An isoleucine on a helix, with a lysine on one side and a valine on the other, offers a hydrophobic foothold on our target, a bacterial RNA-binding S4 domain-containing protein. Here we compare variants of a 118-residue nanobody modelled against that site. All structures and binding effects are computed, and it would take experiments to confirm them.

Target sequence: MIELQQFLKIVLNVSGGEAKHIIQEGLVYVNGVVETHRSRKLALEDEVEVNLEEVAGQKYRVSDFIEAQ

Starting nanobody: EVQLVESGGGLVQPGRSLTLSCAASGFTVEDYIMGWYRQAPGKQRELVAAIIDEYRIYADSVKGRFTISRDNAKNSIYLQMNSLRPEDTALYYCARGSIYDDVGGWVWGQGTQVTVSS

Predicted complex (target, then binder):
Amino acid sequence: MIELQQFLKIVLNVSGGEAKHIIQEGLVYVNGVVETHRSRKLALEDEVEVNLEEVAGQKYRVSDFIEAQ
Amino acid sequence: EVQLVESGGGLVQPGRSLTLSCAASGFTVEDYIMGWYRQAPGKQRELVAAIIDEYRIYADSVKGRFTISRDNAKNSIYLQMNSLRPEDTALYYCARGSIYDDVGGWVWGQGTQVTVSS
């Protein structure tokens, strides 16, 4: 399963350290709940929200991005 | 030396197809996040498609039209672009990211231009 840090690194086009920082600062919500653990495994039904001005109000549904083999 | 060499860009009419290729050297593509990103004039660089392990990840705007693939024997990735639209016009970059490393940034190719116009 893809981890929260990997997902954000790809979708936001940021470094691993930048993704870690965003998560650990409490700027990331999974299913409406703040997530500070960068290795959180994401299920296809999960919804990720990032509280940054650059992506304000955008929700990322994991299944919209991932195709299973 | 780590290198990414893109090819396959060009000028095409709307509704047509293109295949982009990215030949990698100095590392094994299977061991990394590999992806395609694009940047249109006046816009930020954005995800197009990526492969990590068994997962393929697509931007919503290209899902169902574009397909990313990886050929481990040729150490290459590809982007099959079908049903091209004018809004797909951009400079397309091949990119490598570390799967687990906090420190490593993305490694980028030079980019290949795709222009979709009547």
């Amino acid at each position: 399963m893809i981890e929260l840090q990997q997902f954000l690194k790809i979708v936001l086009n940021v470094s691993g350290g930048e993704a870690k920082h965003i998560i650990q600062e409490g700027l990331v919500y999974v299913n409406g709940v703040v997530e500070t653990h960068r290795s959180r495994k994401l299920a296809l039904e999960d919804e990720v929200e990032v509280n940054l001005e650059e992506v304000a109000g955008q929700k990322y549904r994991v299944s919209d991005f991932i195709e299973a083999q | 030396e780590v290198q990414l060499v893109e090819s396959g860009g060009g000028l095409v009419q709307p509704g047509r197809s293109l295949t982009l290729s990215c030949a990698a050297s100095g590392f094994t593509v299977e061991d990394y996040i590999m992806g395609w990103y694009r940047q249109a004039p006046g816009k930020q660089r954005e995800l197009v498609a990526a492969i990590i392990d068994e997962y393929r990840i697509y931007a919503d705007s290209v899902k169902g039209r574009f397909t990313i693939s990886r050929d481990n024997a040729k150490n290459s990735i590809y982007l099959q672009m079908n049903s091209l639209r004018p809004e797909d016009t951009a400079l397309y970059y091949c990119a490598r990211g570390s799967i687990y490393d906090d420190v490593g940034g993305w490694v980028w190719g030079q980019g290949t231009q795709v222009t979709v116009s009547s």

Numbering runs sequentially along each chain and follows no antibody scheme. In the starting model, binder residues I33, L47, I52, I57 and W106 gather around that isoleucine, target I10. The binder's CDR2 loop pairs with the target backbone at F65 and E67, while CDR3 reaches toward target K9, G17 and K20. This design is the first running best.

## Trial 1: I33R

Q: What happens when I33R puts a positive charge in CDR1?

A: Predicted affinity falls sharply. Binder I33 rests against target I10, and with arginine the complex cannot be placed reliably. A long, charged side chain is probably a poor partner for this hydrophobic spot, especially with target K9 nearby.

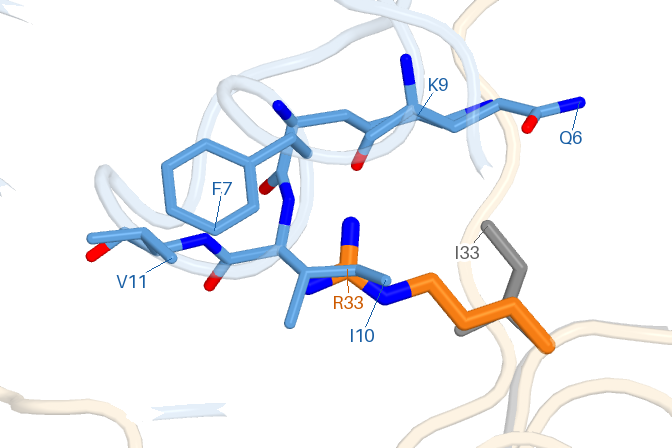
I33R laid onto the earlier pose, with the old side chain in gray, the new one in orange and target residues, including K9, I10 and V11, in blue. Dashes in these pictures mark polar contacts in a single prediction; a bond that most other predictions lack is treated as absent in the text.

## Trial 2: S98W

Q: How does S98W, a jump in size within CDR3, fare?

A: It is predicted to be neutral, and serine stays. Either residue hydrogen-bonds to target K9 through its own backbone, which may explain why the side chain matters little. Elsewhere, binder D102 loses a hydrogen bond to target Q5.

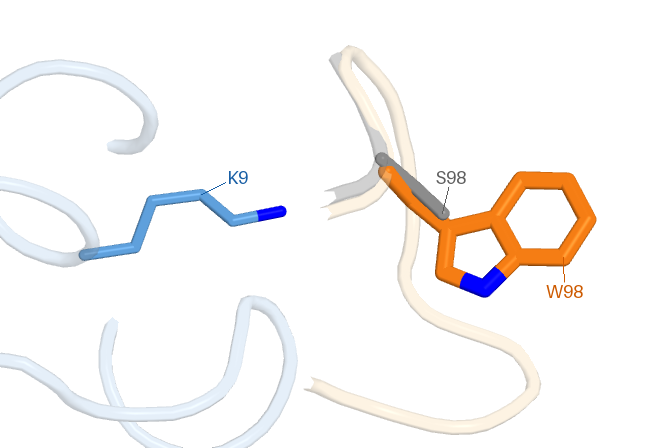
S98W beside target K9.

## Trial 3: I52Q

Q: What does the polar substitution I52Q do in CDR2?

A: It is predicted to diminish binding. Binder I52 lies against target Q6 and I10, whereas glutamine keeps only Q6. Binder Y55 also loses touch with target I66, although I99 gains a backbone hydrogen bond to target K9. Reduced hydrophobic packing is the likely cost, and isoleucine is kept.

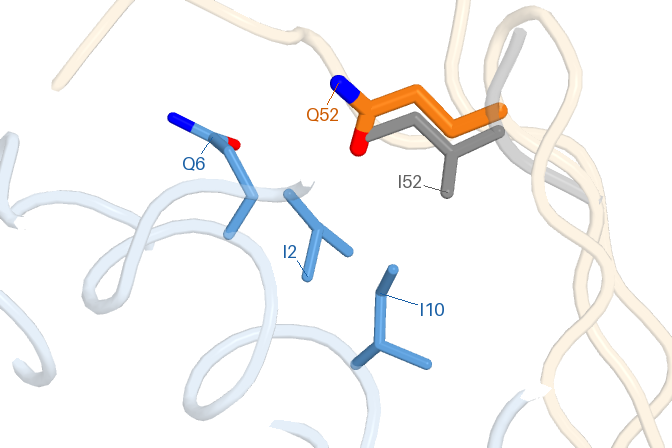
I52Q with target I2, Q6 and I10.

## Trial 4: A59D

Q: Does adding a negative charge to CDR2 with A59D matter?

A: Predicted affinity hardly moves, so alanine remains. Both side chains only graze target F65, and a new contact between binder Y55 and target A68 brings no evident advantage.

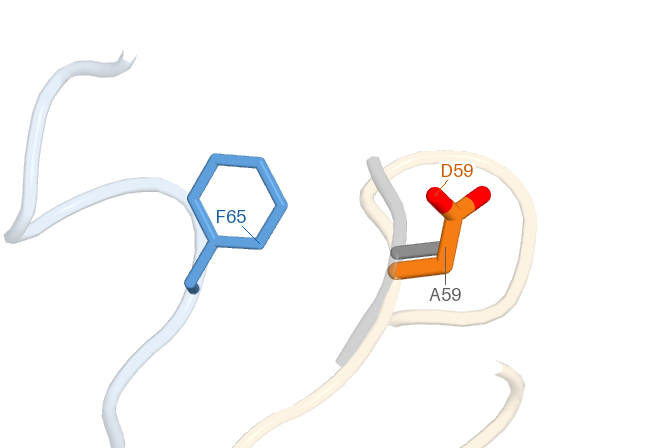
A59D near target F65.

## Trial 5: D101S

Q: And what about removing a negative charge from CDR3 with D101S?

A: The calculation has no real preference, and the running best stands. Aspartate and serine alike merely brush target K9 and G16, so there seems little to lose. Elsewhere, binder R56 picks up target Q69 while Y55 lets go of target I66.

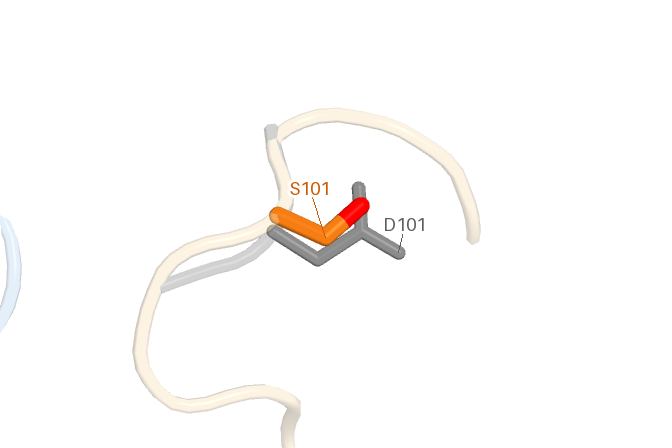
D101S, with no target residue close enough to draw.

## Trial 6: Y58N

Q: What follows when Y58N trades a CDR2 ring for a small amide?

A: Predicted affinity rises, and N58 joins the running best. The backbone hydrogen bond with target F65 survives. Where tyrosine leaned against target E67, asparagine hydrogen-bonds to it, suggesting that a compact polar group suits this acidic neighbor.

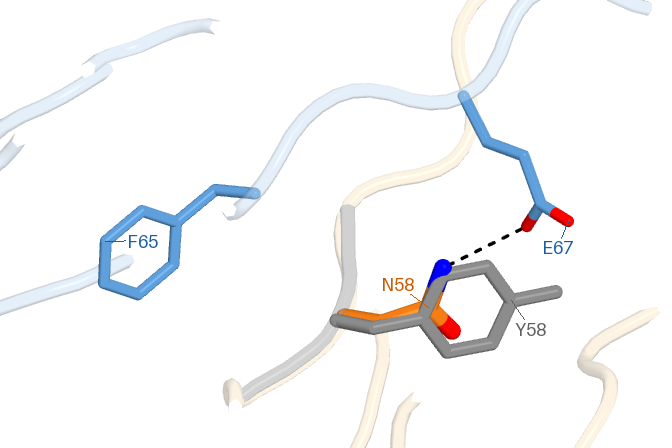
Y58N with target F65 and E67.

## Trial 7: A59L

Q: With N58 in place, how does A59L fare next door?

A: It is disfavored by the calculation and set aside. Alanine's faint contact with target F65 disappears, and binder K63 stops packing against target D64. Since aspartate was tolerated here, albeit beside Y58, leucine's hydrophobic bulk may be what unsettles this edge of the interface.

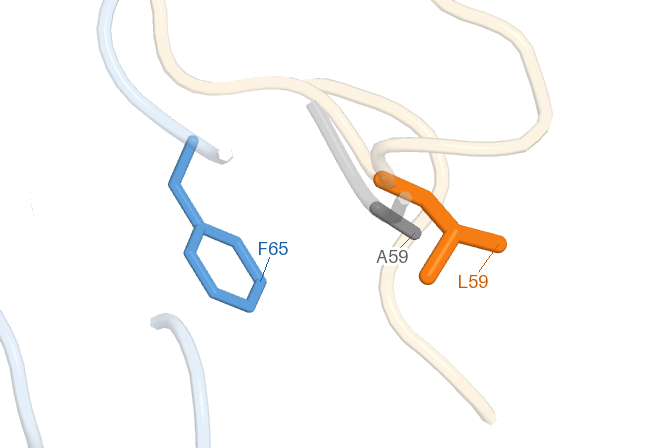
A59L near target F65.

## Trial 8: W106I

Q: What is the effect of W106I, which puts a smaller hydrophobic residue in CDR3?

A: It is predicted to be strongly deleterious. Binder W106 lies against target K9 and I10 and hydrogen-bonds to the backbone of V14. The variant has no dependable pose to inspect, but isoleucine lacks both the broad ring and its NH donor, a plausible reason for the drop.

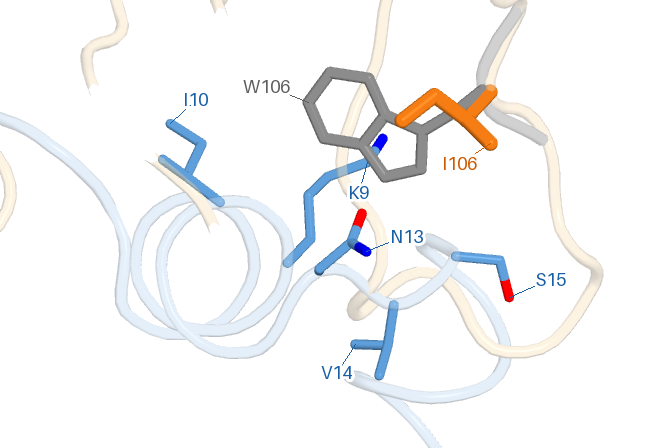
W106I laid onto the earlier pose, with target K9, I10, N13, V14 and S15.

## Trial 9: Y55I

Q: How does an aromatic-to-isoleucine substitution in CDR2, Y55I, turn out?

A: It is predicted to boost binding and is carried forward. Tyrosine touches target M1 and hydrogen-bonds to its backbone. Isoleucine gives up that bond but nestles among target M1, I2 and I66, where the two ends of the target chain meet. The wider hydrophobic contact appears to outweigh both the missing bond and a lost contact between binder I33 and target K9.

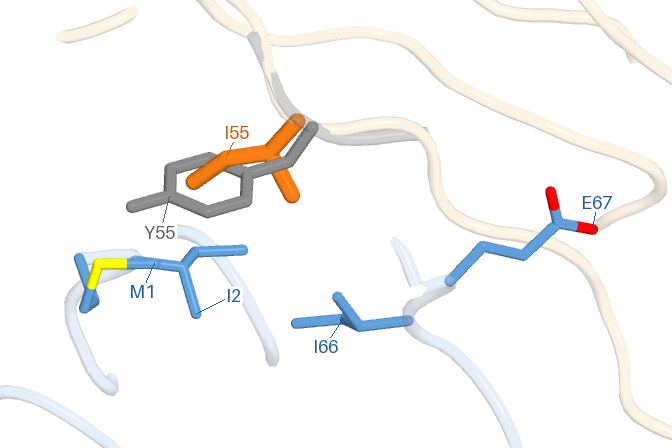
Y55I with target M1, I2, I66 and E67.

## Trial 10: I57W and V103Q

Q: What comes of pairing I57W in CDR2 with V103Q in CDR3?

A: The calculation heavily disfavors the pair, and neither is kept. Binder I57 fits among target I10, F65 and I66, while V103 has no lasting contact with the target. Tryptophan may overfill that hydrophobic space, but the variant's pose is uncertain and neither substitution is tested alone.

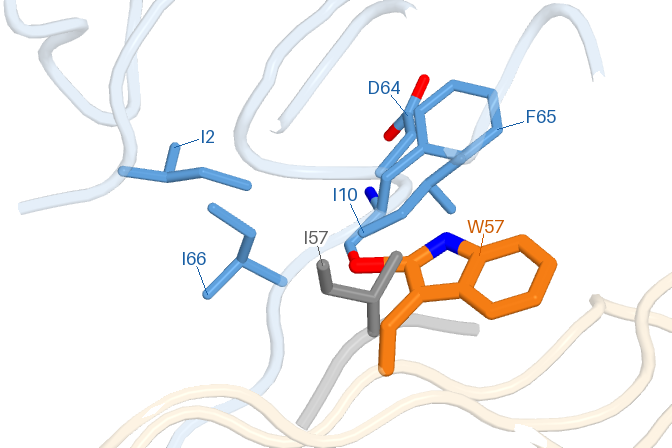
I57W with target I2, I10, D64, F65 and I66.

## Trial 11: W106D

Q: What if W106D places an acid in CDR3?

A: Predicted affinity falls steeply. Aspartate forms a salt bridge with target K9, but tryptophan's packing against K9 and I10 is gone, as is its bond to the V14 backbone. Together with W106I, this suggests that neither a complementary charge nor a smaller hydrophobic group can replace the indole ring.

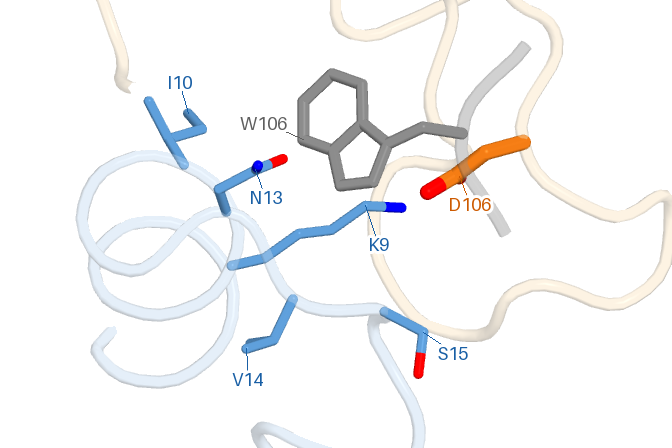
W106D with target K9, I10, N13, V14 and S15.

## Trial 12: E54L and D101Q

Q: How does the binder respond to losing two acids, through E54L in CDR2 and D101Q in CDR3?

A: The pair is predicted to diminish binding greatly, so both acids stay. Binder E54 skims target Q69, and leucine finds no stable partner. At position 101, a faint contact with target K9 gives way to a hydrogen bond with K20, while binder D60 comes up against the like-charged target D64. These contacts do not clearly explain so large a drop, and it cannot be assigned to either substitution.

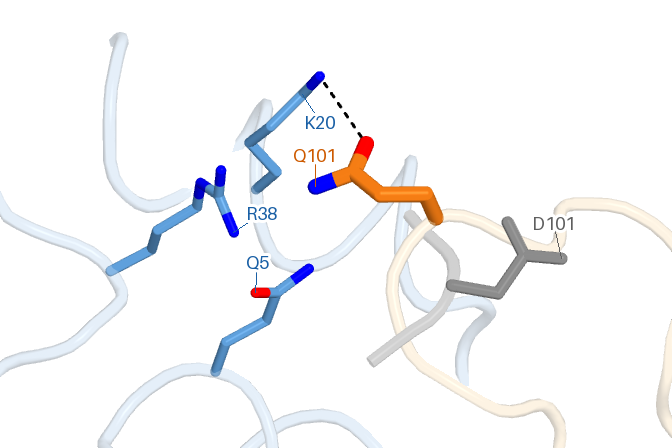
D101Q with target Q5, K20 and R38.

## Trial 13: I52N

Q: Back in CDR2, what does the short amide of I52N do?

A: It is strongly disfavored by the calculation. In the running best, I52 contacts target Q6, while asparagine holds on to nothing. Binder I55 also loses target M1 and I66, and K63 loses its packing with target D64. With both amides disfavored, a hydrophobic residue here seems to help seat CDR2.

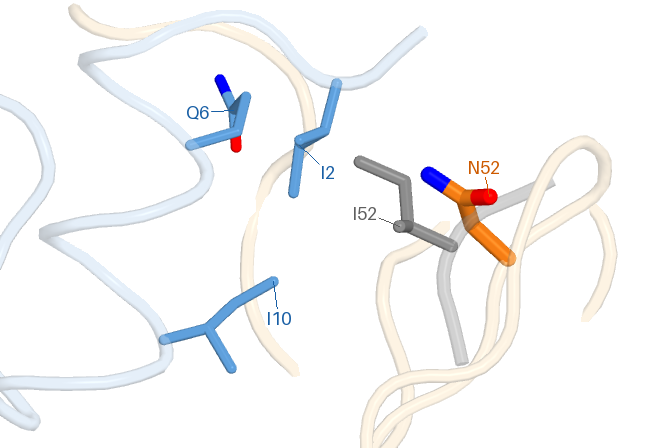
I52N with target I2, Q6 and I10.

## Trial 14: D102Y

Q: What happens when D102Y swaps a CDR3 acid for an aromatic ring?

A: Predicted affinity drops a long way, and aspartate is retained. In the running best's model, D102 only grazes target G16 and G17, while tyrosine rests on K20, which alone does not explain the result. In the starting model, however, D102 forms salt bridges with target K20 and R38, so losing the charge near this basic patch may be the cost.

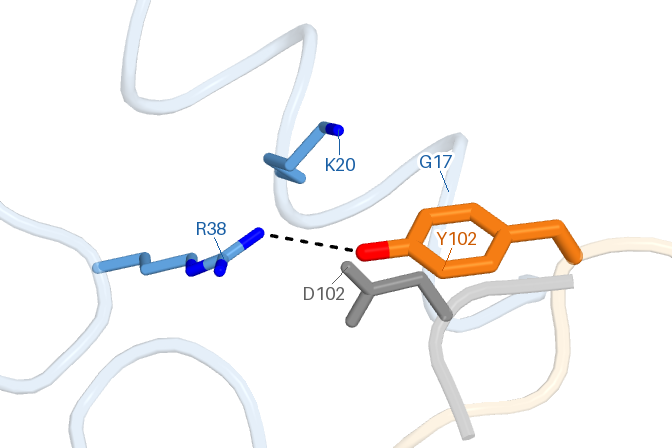
D102Y, with the old binder laid onto the new pose, beside target G17, K20 and R38.

## Trial 15: G104A

Q: Does the extra methyl group of G104A make a difference in CDR3?

A: The substitution is predicted to be neutral, and glycine stays. Neither residue makes a persistent target contact in this comparison, so the methyl seems to have room but no partner.

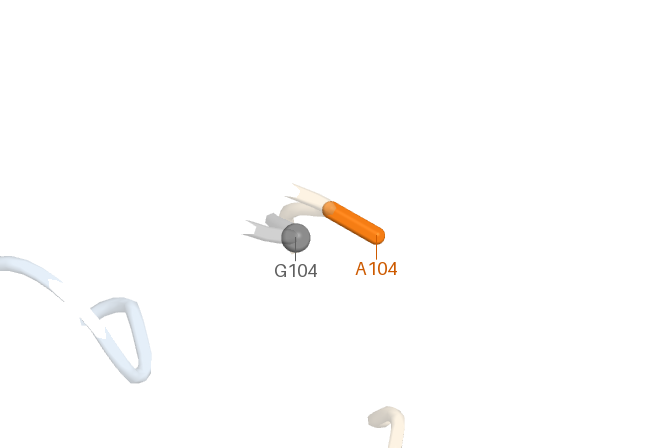
G104A, with no target residue within drawing range.

## Trial 16: Y100F and D102Y

Q: How does D102Y fare alongside a second CDR3 substitution, Y100F?

A: The combination is predicted to be highly deleterious and is dropped. Beforehand, binder Y100 lightly touches target Q6, and D102 brushes target G16 and G17. Afterward, no trustworthy pose emerges. D102Y is strongly disfavored alone and could account for this, leaving the effect of Y100F unknown.

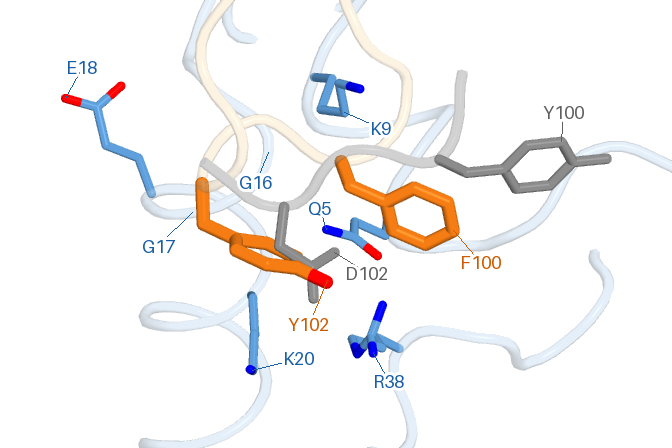
Y100F and D102Y laid onto the earlier pose, with target residues including Q5, K9, G17, K20 and R38.

## Trial 17: I57V and G97N

Q: What results from combining I57V in CDR2 with G97N in CDR3?

A: The pair is predicted to be beneficial and becomes the running best. Valine, though smaller, keeps isoleucine's contacts with target I10, F65 and I66. Glycine 97 has no regular target partner, whereas asparagine just reaches target K9, V14 and S15. Binder W106 also gains a hydrogen bond to the backbone of target K9 and packing against N13. CDR3 may be settling more closely, but neither substitution can take the credit alone.

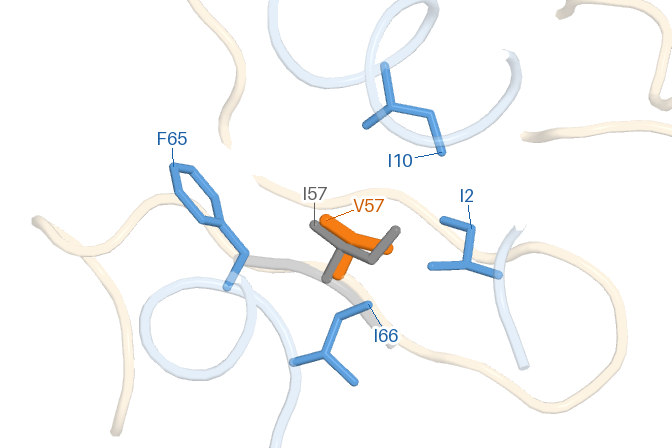
I57V with target I2, I10, F65 and I66.

## What this target wants

The overall best design carries Y55I, I57V, Y58N and G97N. The calculation favors it over the start by a wide margin and models its interface with confidence.

Final nanobody: EVQLVESGGGLVQPGRSLTLSCAASGFTVEDYIMGWYRQAPGKQRELVAAIIDEIRVNADSVKGRFTISRDNAKNSIYLQMNSLRPEDTALYYCARNSIYDDVGGWVWGQGTQVTVSS

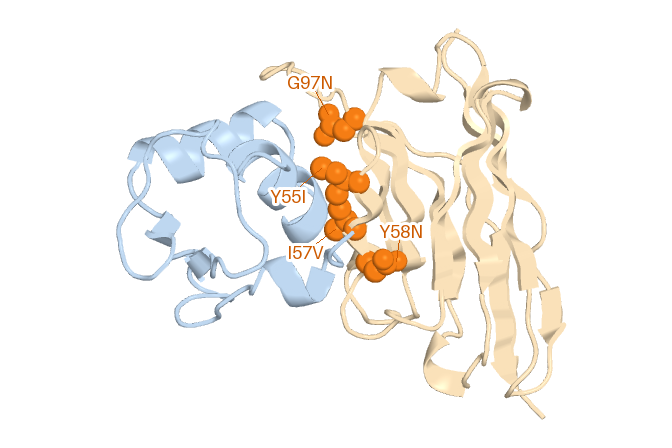
The whole final complex, with the target in pale blue, the binder in pale orange and side chains that differ from the start as orange spheres.

The predictions favor a hydrophobic collar around target I10, formed by binder I33, L47, A50, V57 and W106. Tryptophan at 106 combines broad packing with hydrogen bonds to the target backbone, and framework residues Y37 and W108 add contact with target N13.

In CDR2, they favor compact aliphatic side chains: isoleucine at 52 against target Q6, isoleucine at 55 against target M1, I2 and I66, and valine or isoleucine at 57. Position 58 pairs with the backbone of target F65 and does better as asparagine than tyrosine, although its bond to target E67 is absent from the final model. In CDR3, they favor aspartate at 102, which again forms salt bridges with target K20 and R38 in the final model. Asparagine at 97 is supported only together with V57.

The calculations tolerate the substitutions tried at binder positions 98 and 104, without gain. They argue against arginine at 33, amides at 52, leucine at 59, tyrosine at 102 and replacing W106, as well as the pairs I57W with V103Q and E54L with D101Q. Overall, they favor snug nonpolar side chains over the target's hydrophobic patch and an acid facing its basic one.